# Swaps in a minibinder against inosine-5'-monophosphate dehydrogenase

The target is inosine-5'-monophosphate dehydrogenase from Cyanobacteriota, possibly a single domain of it.

Target sequence: MSNSSPTVQECMTTDPIAVKPLDLIETVIQLLEKHRISGLPVVDDQNYVVGVVTEADLLIRESPLQPPLHFTFLGSIIYFESPSHFHEQIKKSLGMLVQDVMTAKPVTTTPETSLVDAAQIMRDKKVNRLPVLDQTQALIGILTRHDLICALKPQVFGQSES

Starting binder sequence: SFEERRENLRSRVEFLEKGSDESFSESFKMLIKGTKKELEKAKSEEELKIIKIVIDLLMLYYRIKKRNQ

Backbone model:
Amino acid sequence: MSNSSPTVQECMTTDPIAVKPLDLIETVIQLLEKHRISGLPVVDDQNYVVGVVTEADLLIRESPLQPPLHFTFLGSIIYFESPSHFHEQIKKSLGMLVQDVMTAKPVTTTPETSLVDAAQIMRDKKVNRLPVLDQTQALIGILTRHDLICALKPQVFGQSES
Amino acid sequence: SFEERRENLRSRVEFLEKGSDESFSESFKMLIKGTKKELEKAKSEEELKIIKIVIDLLMLYYRIKKRNQ
């Protein structure tokens, strides 16, 4: 393995930030913004991966330009024009649980998987990140599409230049 | 402080305003303006917390749209 191509273990983020199924969505929003990351693995009490929650899961939906000004978040319509309702509607959405928003049964990989194979998995499954599991199925890392692009650049472009 | 937190949030919403060029919809730009108005009206820590979350959501939306350009 080490003689032919780089592996997931060589490029993954170890000790990844994770959340639990019963965490509030408010916590996810804060972690994604604070750490400038795009997704979080969701783990149970035994560190087994049960899901992934991402920035795409938290996207607002714009509405047509007609009064009252509003947007949709997590299936709720949030109106600006009533300050008390605005705050209450946001609070309601922030009280939702990670398990209610996450993608369950995420696609995962292993530390021994080659980066080329991991890239193929991301393309085929249309995902931007893979939780990395050890032999016991416990979470040990996370690999992102950005990690792949940076690591594979020398293999595709940079090594041929030098 | 409250006013320090408000000022930090103001800087973030102004970043969104300046960064939202013609590739962003008018409805998104109106959401930014509406959020800015709510920020300036805020009178309590709880209100600032709620507005911070909305700003965080707008920032997530903004980052995704910019990445996909």

Nothing here is measured: all structures and effects on binding are a model's predictions.

## Trial 1: tyrosine 61 to phenylalanine

This swap in the binder's third helix leaves predicted binding about the same. Tyr61 lies against the target's Leu59, Ile60 and Glu62, hydrogen-bonding to the glutamate, while Phe61 keeps only Ile60. The hydroxyl's bond appears to add little. The starting design remains the parent sequence.

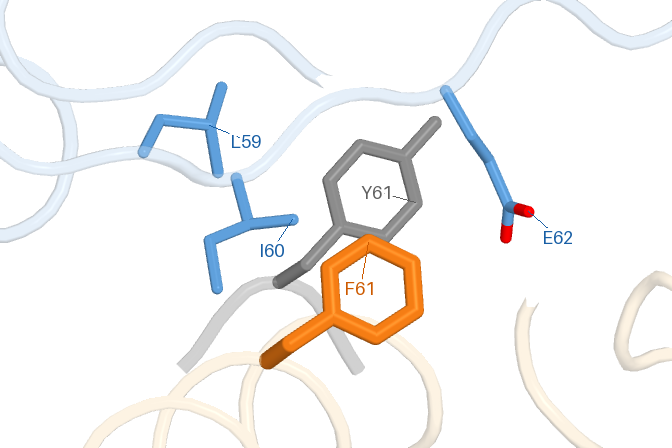
Tyrosine 61 to phenylalanine beside target Leu59, Ile60 and Glu62, with the old side chain gray, the new one orange and target residues blue. Only one of the repeated predictions is pictured each time, with dashes for its possible hydrogen bonds; the discussion ignores those that don't recur across predictions.

## Trial 2: glutamate 47 to tyrosine, lysine 49 to aspartate, isoleucine 53 to threonine, arginine 63 to lysine

These third-helix swaps make a far poorer predicted binder and are dropped. The complex cannot be placed reliably, so the new contacts are unknown. Lys49 originally forms a salt bridge with target Glu26, which an aspartate might repel, but no single swap can be blamed.

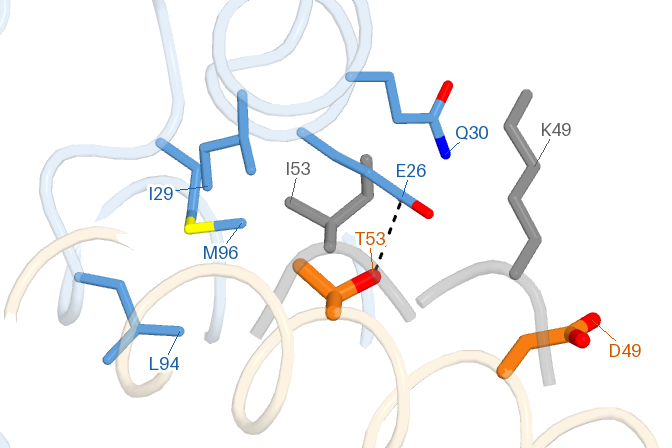
Isoleucine 53 to threonine and lysine 49 to aspartate, with target Glu26, Ile29, Gln30, Leu94 and Met96.

## Trial 3: glutamate 26 to glutamine, threonine 35 to serine, isoleucine 53 to threonine, leucine 57 to phenylalanine

The modelled interface deteriorates, and the parent sequence stays. In the second helix, binder Gln26 loses the glutamate's contact with target Leu65, and Ser35 finds no lasting partner. Thr53 adds a hydrogen bond to target Glu26. Phe57 gives up target Ile29 and reaches Phe71, Phe86 and Ile90, while the salt bridges from binder Glu46 and Lys49 disappear.

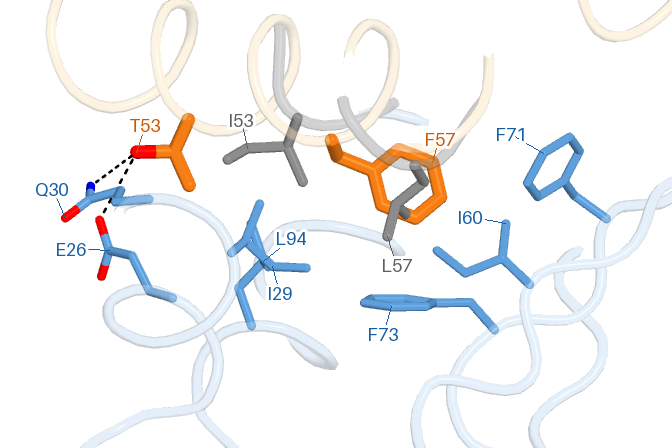
Leucine 57 to phenylalanine and isoleucine 53 to threonine, with target Glu26, Ile29, Ile60, Phe71, Phe73 and Leu94.

## Trial 4: leucine 57 to phenylalanine

On its own, this swap is expected to hurt, and it is not kept. Leu57 sits among the target's hydrophobic Ile29, Ile60 and Phe73. The ring again trades Ile29 for Phe86 and Ile90, and the same salt bridges, to target Lys91 and Glu26, are lost. Its bulk may shift the third helix.

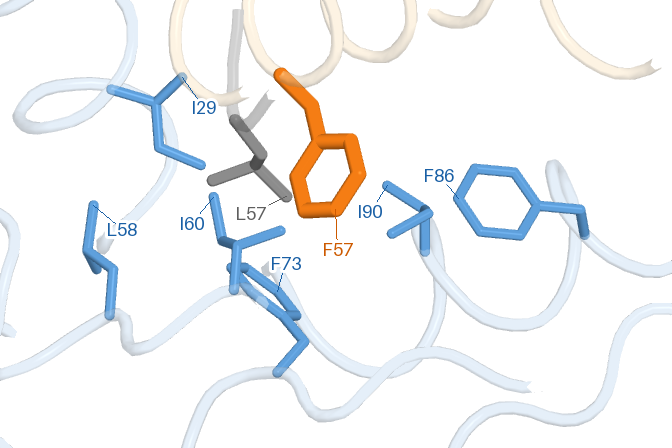
Leucine 57 to phenylalanine among target Ile29, Leu58, Ile60, Phe73, Phe86 and Ile90.

## Trial 5: serine 27 to methionine, aspartate 56 to alanine

The pair is predicted to bind more tightly and becomes the parent sequence. Ser27, in the second helix, hydrogen-bonds to the backbone of target Ser63 and touches Leu65; Met27 instead stretches across Glu62, Leu69, Phe71 and Phe80. Ala56 removes a negative charge beside target Glu33 while staying in contact with it. Added hydrophobic burial, relieved repulsion or both could account for the gain.

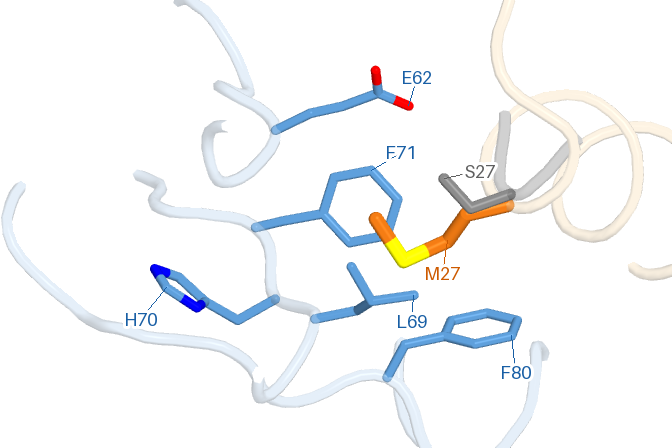
Serine 27 to methionine with target Glu62, Leu69, His70, Phe71 and Phe80, the old binder overlaid on the new pose.

## Trial 6: alanine 56 to leucine, leucine 60 to phenylalanine

With these larger third-helix residues, predicted binding weakens, so neither is retained. Leu56 adds target Ile29, and Phe60 extends from Leu32 to Ile29, Glu55 and Leu58. However, binder Met59 leaves target Glu33, and Arg63 loses its hydrogen bond to the target's Leu32 backbone. Crowding may be displacing these neighbours.

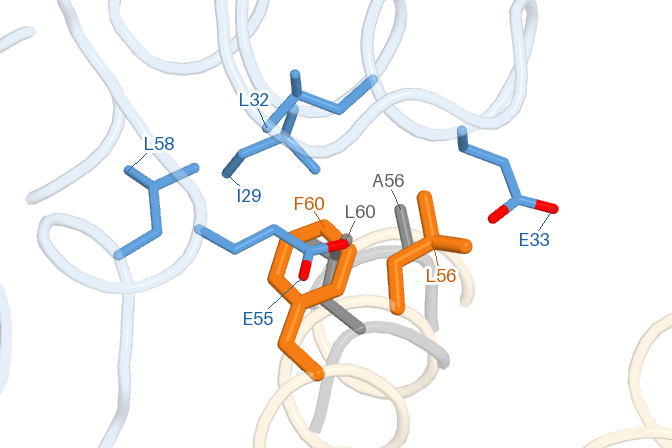
Leucine 60 to phenylalanine and alanine 56 to leucine, with target Ile29, Leu32, Glu33, Glu55 and Leu58.

## Trial 7: leucine 31 to isoleucine, isoleucine 53 to leucine

The result is a poorer predicted binder, and the parent sequence stands. Binder Ile31 keeps target Phe86 but exchanges Phe71 and Pro83 for Phe80. Leu53 adds target Glu26 to Ile29, Gln30 and Leu94, while binder Arg63 loses its backbone hydrogen bond. Both swaps preserve size and hydrophobicity, suggesting that branching matters at one site or both.

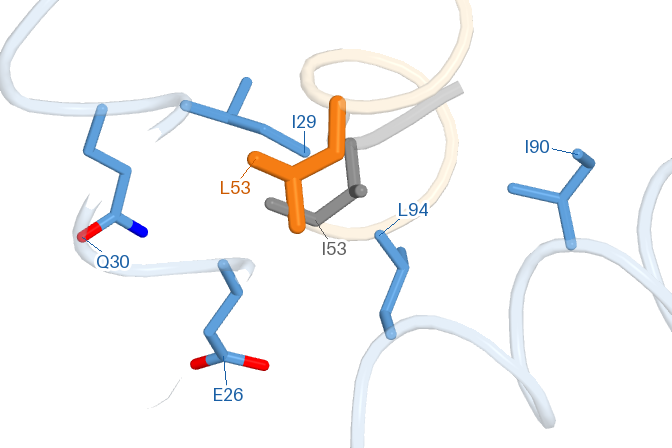
Isoleucine 53 to leucine near target Glu26, Ile29, Gln30, Ile90 and Leu94.

## Trial 8: isoleucine 50 to proline

The modelled interface deteriorates, and the proline is discarded. Ile50 rests against target Lys91, whereas Pro50 holds no consistent contact. Proline lacks a backbone amide hydrogen and may distort the third helix. A new hydrogen bond from binder Glu38 to target Ser84 does not make up the loss.

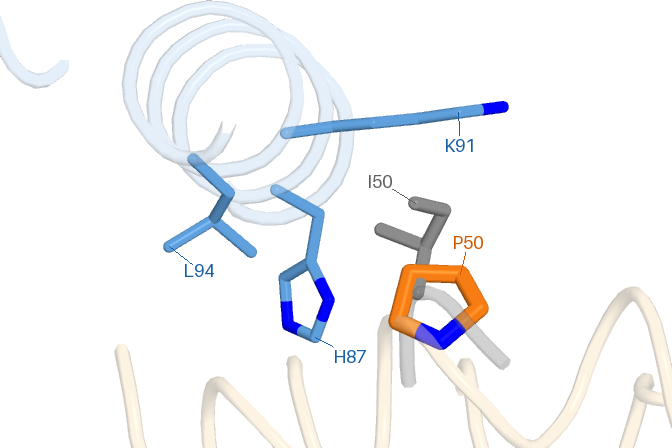
Isoleucine 50 to proline near target His87, Lys91 and Leu94.

## Trial 9: tyrosine 61 to asparagine

This swap is expected to help, and it joins the parent sequence. Asn61 gives up the tyrosine's hydrogen bond to target Glu62 and bonds to the backbone of Leu58 and Ile60. Binder Leu57 and Leu60 also gain target Leu58 and Ile29, respectively. A short amide probably suits this exposed backbone, satisfying polar groups that neither aromatic residue engages.

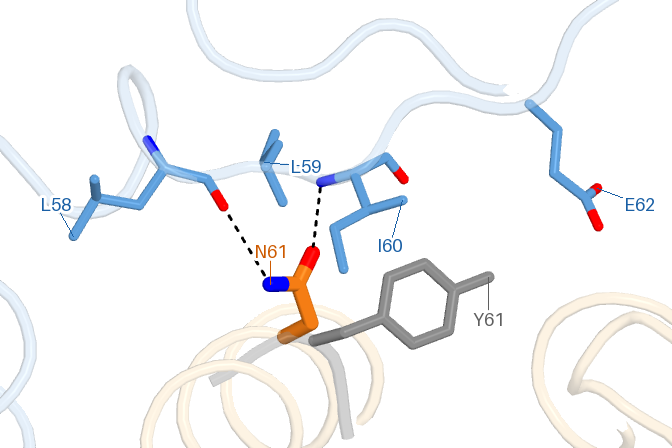
Tyrosine 61 to asparagine beside target Leu58, Leu59, Ile60 and Glu62.

## Trial 10: arginine 12 to serine, leucine 31 to asparagine, leucine 57 to phenylalanine, asparagine 61 to phenylalanine

This variant is predicted to bind much more weakly and is set aside. Ser12, in the first helix, loses the salt bridge to target Glu33. Polar Asn31 faces target Phe80 and Phe86 and lets go of Phe71. Phe57 again leaves target Ile29, and Phe61 cannot make the asparagine's backbone hydrogen bonds. Several losses probably add together.

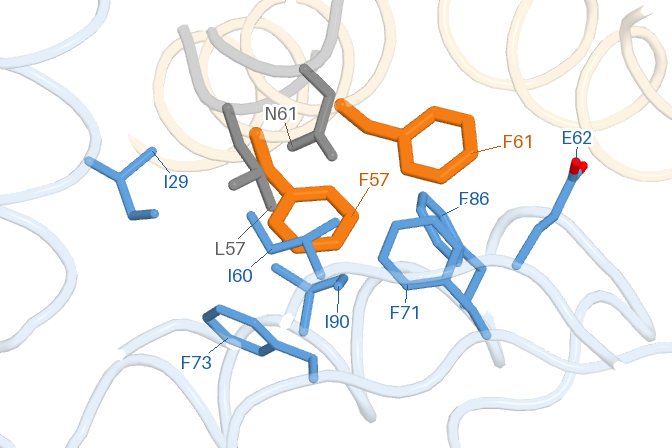
Leucine 57 and asparagine 61 to phenylalanine, with target Ile29, Ile60, Glu62, Phe71, Phe73, Phe86 and Ile90.

## Trial 11: methionine 30 to phenylalanine, isoleucine 53 to serine, alanine 56 to leucine, isoleucine 64 to leucine

The modelled interface deteriorates sharply, so none of these carries forward. Ser53 only grazes target Glu26, Ile29, Gln30 and Leu94, which the isoleucine covers. Leu56 reaches target Ile29, but binder Met59 and Leu60 lose Glu33. Phe30 adds target Pro83, and Leu64 keeps Glu55 and Leu59. A gap at position 53 is a plausible but untested cause.

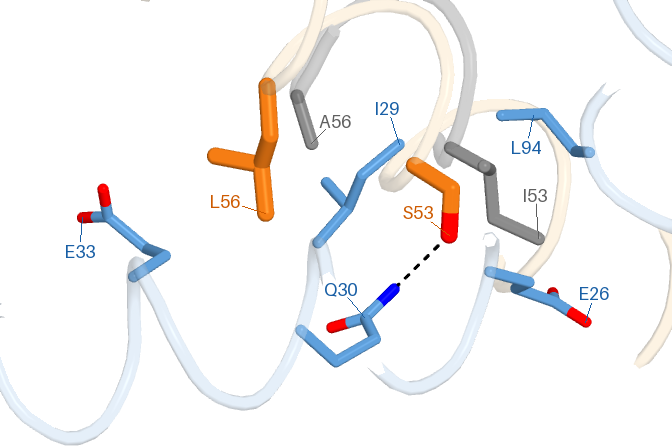
Isoleucine 53 to serine and alanine 56 to leucine, with target Glu26, Ile29, Gln30, Glu33 and Leu94.

## Trial 12: methionine 30 to glutamate, asparagine 61 to tyrosine

These swaps are expected to hurt, and the parent sequence is kept. Glu30 puts a charge against the target's nonpolar Phe80. Tyr61 recovers its bond to target Glu62 but forfeits the backbone bonds, and binder Leu57 and Leu60 lose some packing. Undoing trial 9 could be enough to explain the decline.

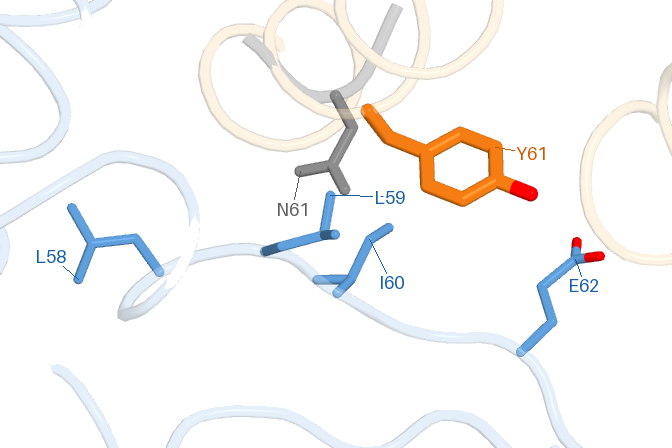
Asparagine 61 to tyrosine beside target Leu58, Leu59, Ile60 and Glu62.

## Trial 13: leucine 60 to glycine

Glycine makes a far poorer predicted binder and is rejected. Binder Leu60 fills the space against target Ile29, Leu32 and Glu33, while Gly60 merely brushes Glu55 and Leu59. Neighbouring Asn61 loses its bond to the target's Leu58 backbone. Glycine likely leaves a cavity and loosens the helix, which new salt bridges to target Lys91 and Glu55 do not offset.

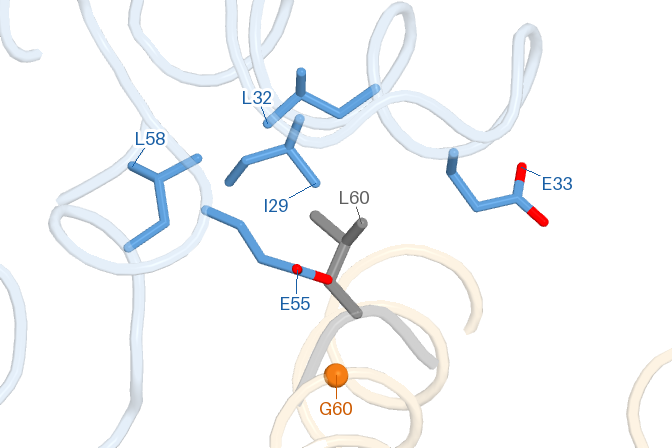
Leucine 60 to glycine among target Ile29, Leu32, Glu33, Glu55 and Leu58.

## Trial 14: glycine 34 to serine

Predicted binding is essentially unchanged, and the parent sequence keeps its glycine. Gly34, in the second helix, lies just within reach of target Pro83 and His87, and Ser34 settles against Pro83. There seems to be room for a small side chain but little reward.

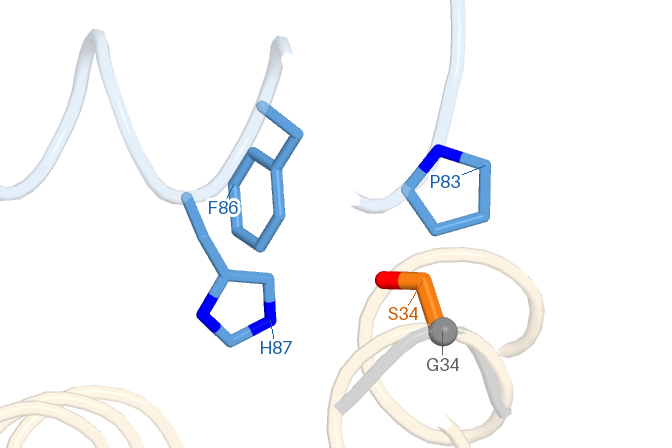
Glycine 34 to serine near target Pro83, Phe86 and His87.

## Trial 15: glycine 34 to isoleucine, threonine 35 to tyrosine, valine 54 to leucine, arginine 63 to tryptophan

The combination is predicted to bind far more weakly and is dropped. Ile34 and Tyr35 both meet target His87, the tyrosine through a hydrogen bond, while Leu54 moves from His87 to Lys91 and Leu94. Trp63 loses the arginine's hold on the target's Glu33 backbone and Arg36. That loss, or crowding around His87, may be responsible.

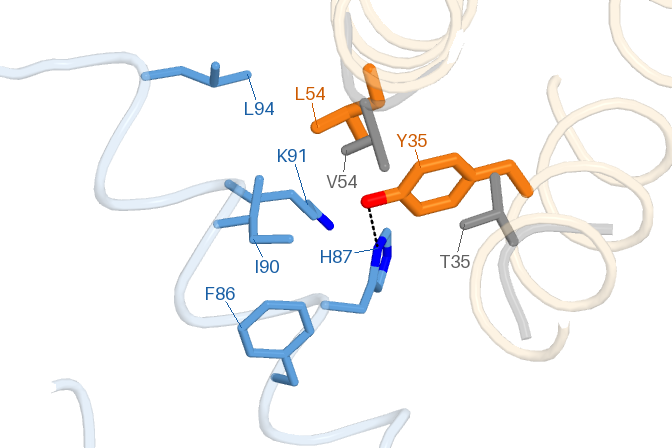
Valine 54 to leucine and threonine 35 to tyrosine, with target Phe86, His87, Ile90, Lys91 and Leu94.

## Trial 16: arginine 63 to phenylalanine

The modelled interface deteriorates, so the arginine stays. Late in the third helix, Arg63 hydrogen-bonds to the backbone of target Glu33 and lies along Arg36 despite their like charges. Phe63 makes no stable contact, suggesting that the site needs a long hydrogen-bond donor.

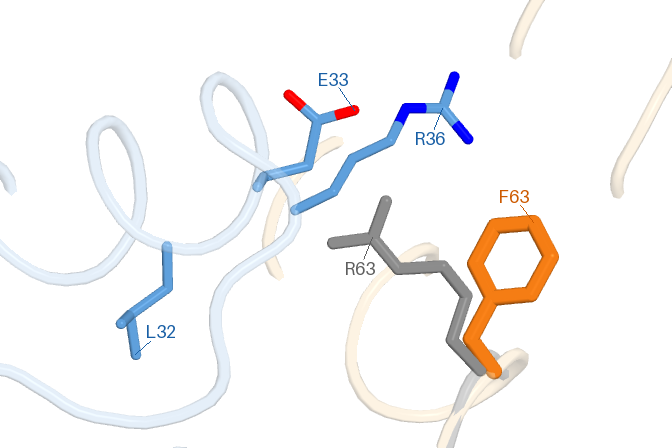
Arginine 63 to phenylalanine near target Leu32, Glu33 and Arg36.

## Trial 17: arginine 63 to aspartate

This swap is expected to hurt badly and is also discarded. Although opposite in charge to target Arg36, Asp63 engages nothing consistently. Binder Ile53, Leu57 and Met59 also lose target Ile29, Leu58 and Glu33, respectively. Aspartate is probably too short, and repulsion from target Glu33 may explain why it fares worse than phenylalanine.

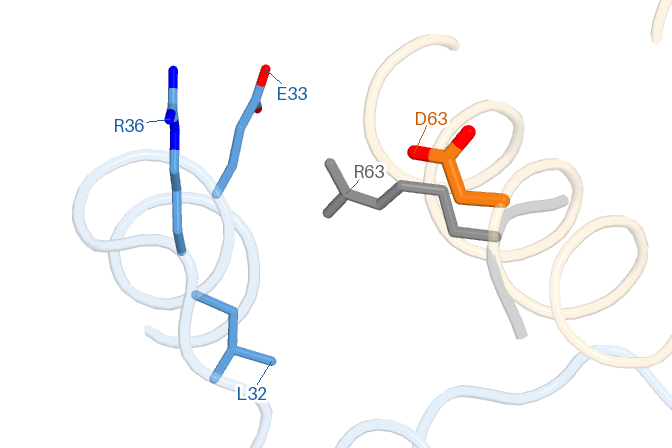
Arginine 63 to aspartate near target Leu32, Glu33 and Arg36.

## Trial 18: isoleucine 53 to threonine, methionine 59 to isoleucine, leucine 60 to isoleucine, isoleucine 64 to valine

Together these give a better predicted binder, which becomes the parent sequence. Thr53 keeps target Glu26, Ile29 and Leu94 and hydrogen-bonds to Gln30, plausibly suiting this partly polar patch. Binder Ile60 trades target Leu32 for Glu55, while Ile59 and Val64 keep their predecessors' partners. No swap earns the credit alone, and Thr53 also appears in the poorer variants of trials 2 and 3.

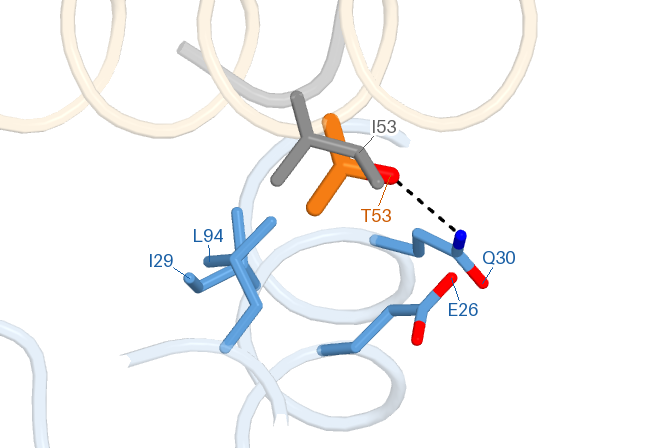
Isoleucine 53 to threonine with target Glu26, Ile29, Gln30 and Leu94.

## Trial 19: methionine 27 to glycine, valine 64 to isoleucine

The modelled interface holds about level, and the parent sequence stays. Gly27 abandons target Leu69, His70 and Phe71 but hydrogen-bonds to Glu62 through its own backbone, and binder Met30 picks up Leu69. Ile64 meets target Glu55 and Leu59 as the valine does. The new contacts may compensate, so Met27 does not look indispensable.

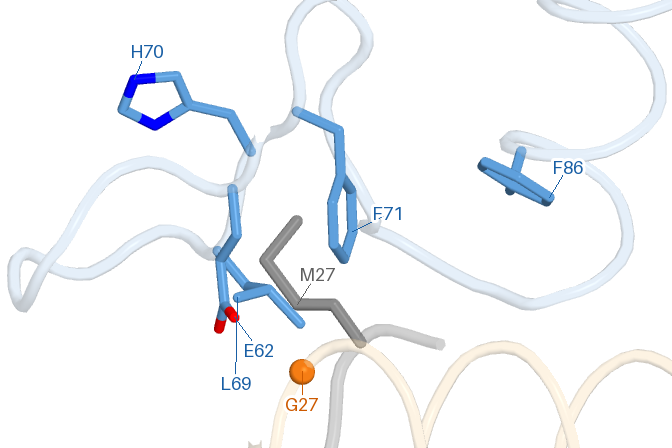
Methionine 27 to glycine with target Glu62, Leu69, His70, Phe71 and Phe86.

## The resulting design

The best design comes from trial 18 and carries Met27, Thr53, Ala56, Ile59, Ile60, Asn61 and Val64. It is a far better predicted binder than the start, with a confidently modelled interface.

Final binder sequence: SFEERRENLRSRVEFLEKGSDESFSEMFKMLIKGTKKELEKAKSEEELKIIKTVIALLIINYRVKKRNQ

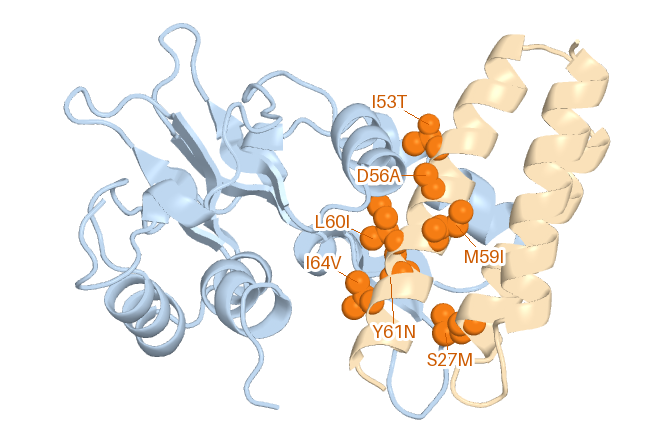
The whole final complex, with the target pale blue, the binder pale orange and side chains that differ from the start as orange spheres.

## What this target wants from a binder

The predictions favor a third helix with medium-sized aliphatic side chains at its centre: Leu57 against target Ile29, Leu58, Ile60 and Phe73, and leucine or isoleucine at binder position 60 against Ile29 and Glu33. Beside them, they favor hydrogen-bond donors aimed at the target's backbone, with Asn61 reaching Leu58 and Ile60, and Arg63 reaching Glu33.

Binder Ile50 should stay against target Lys91. With less certainty, the predictions favor isoleucine or threonine at binder position 53, a small neutral residue at 56 facing target Glu33, and hydrophobic residues at 30 and 31 over target Phe71, Phe80 and Phe86. Binder Arg12 and Arg67 supply salt bridges to target Glu33 and Glu55, though neither is tested alone. Binder positions 27, 34 and 64 appear to allow some variation.

The swaps to avoid, as modelled, are proline at binder position 50, phenylalanine at 57, glycine at 60, and phenylalanine or aspartate at 63. Extra bulk at 56 and 60 together is also disfavored, even though it touches more of the target.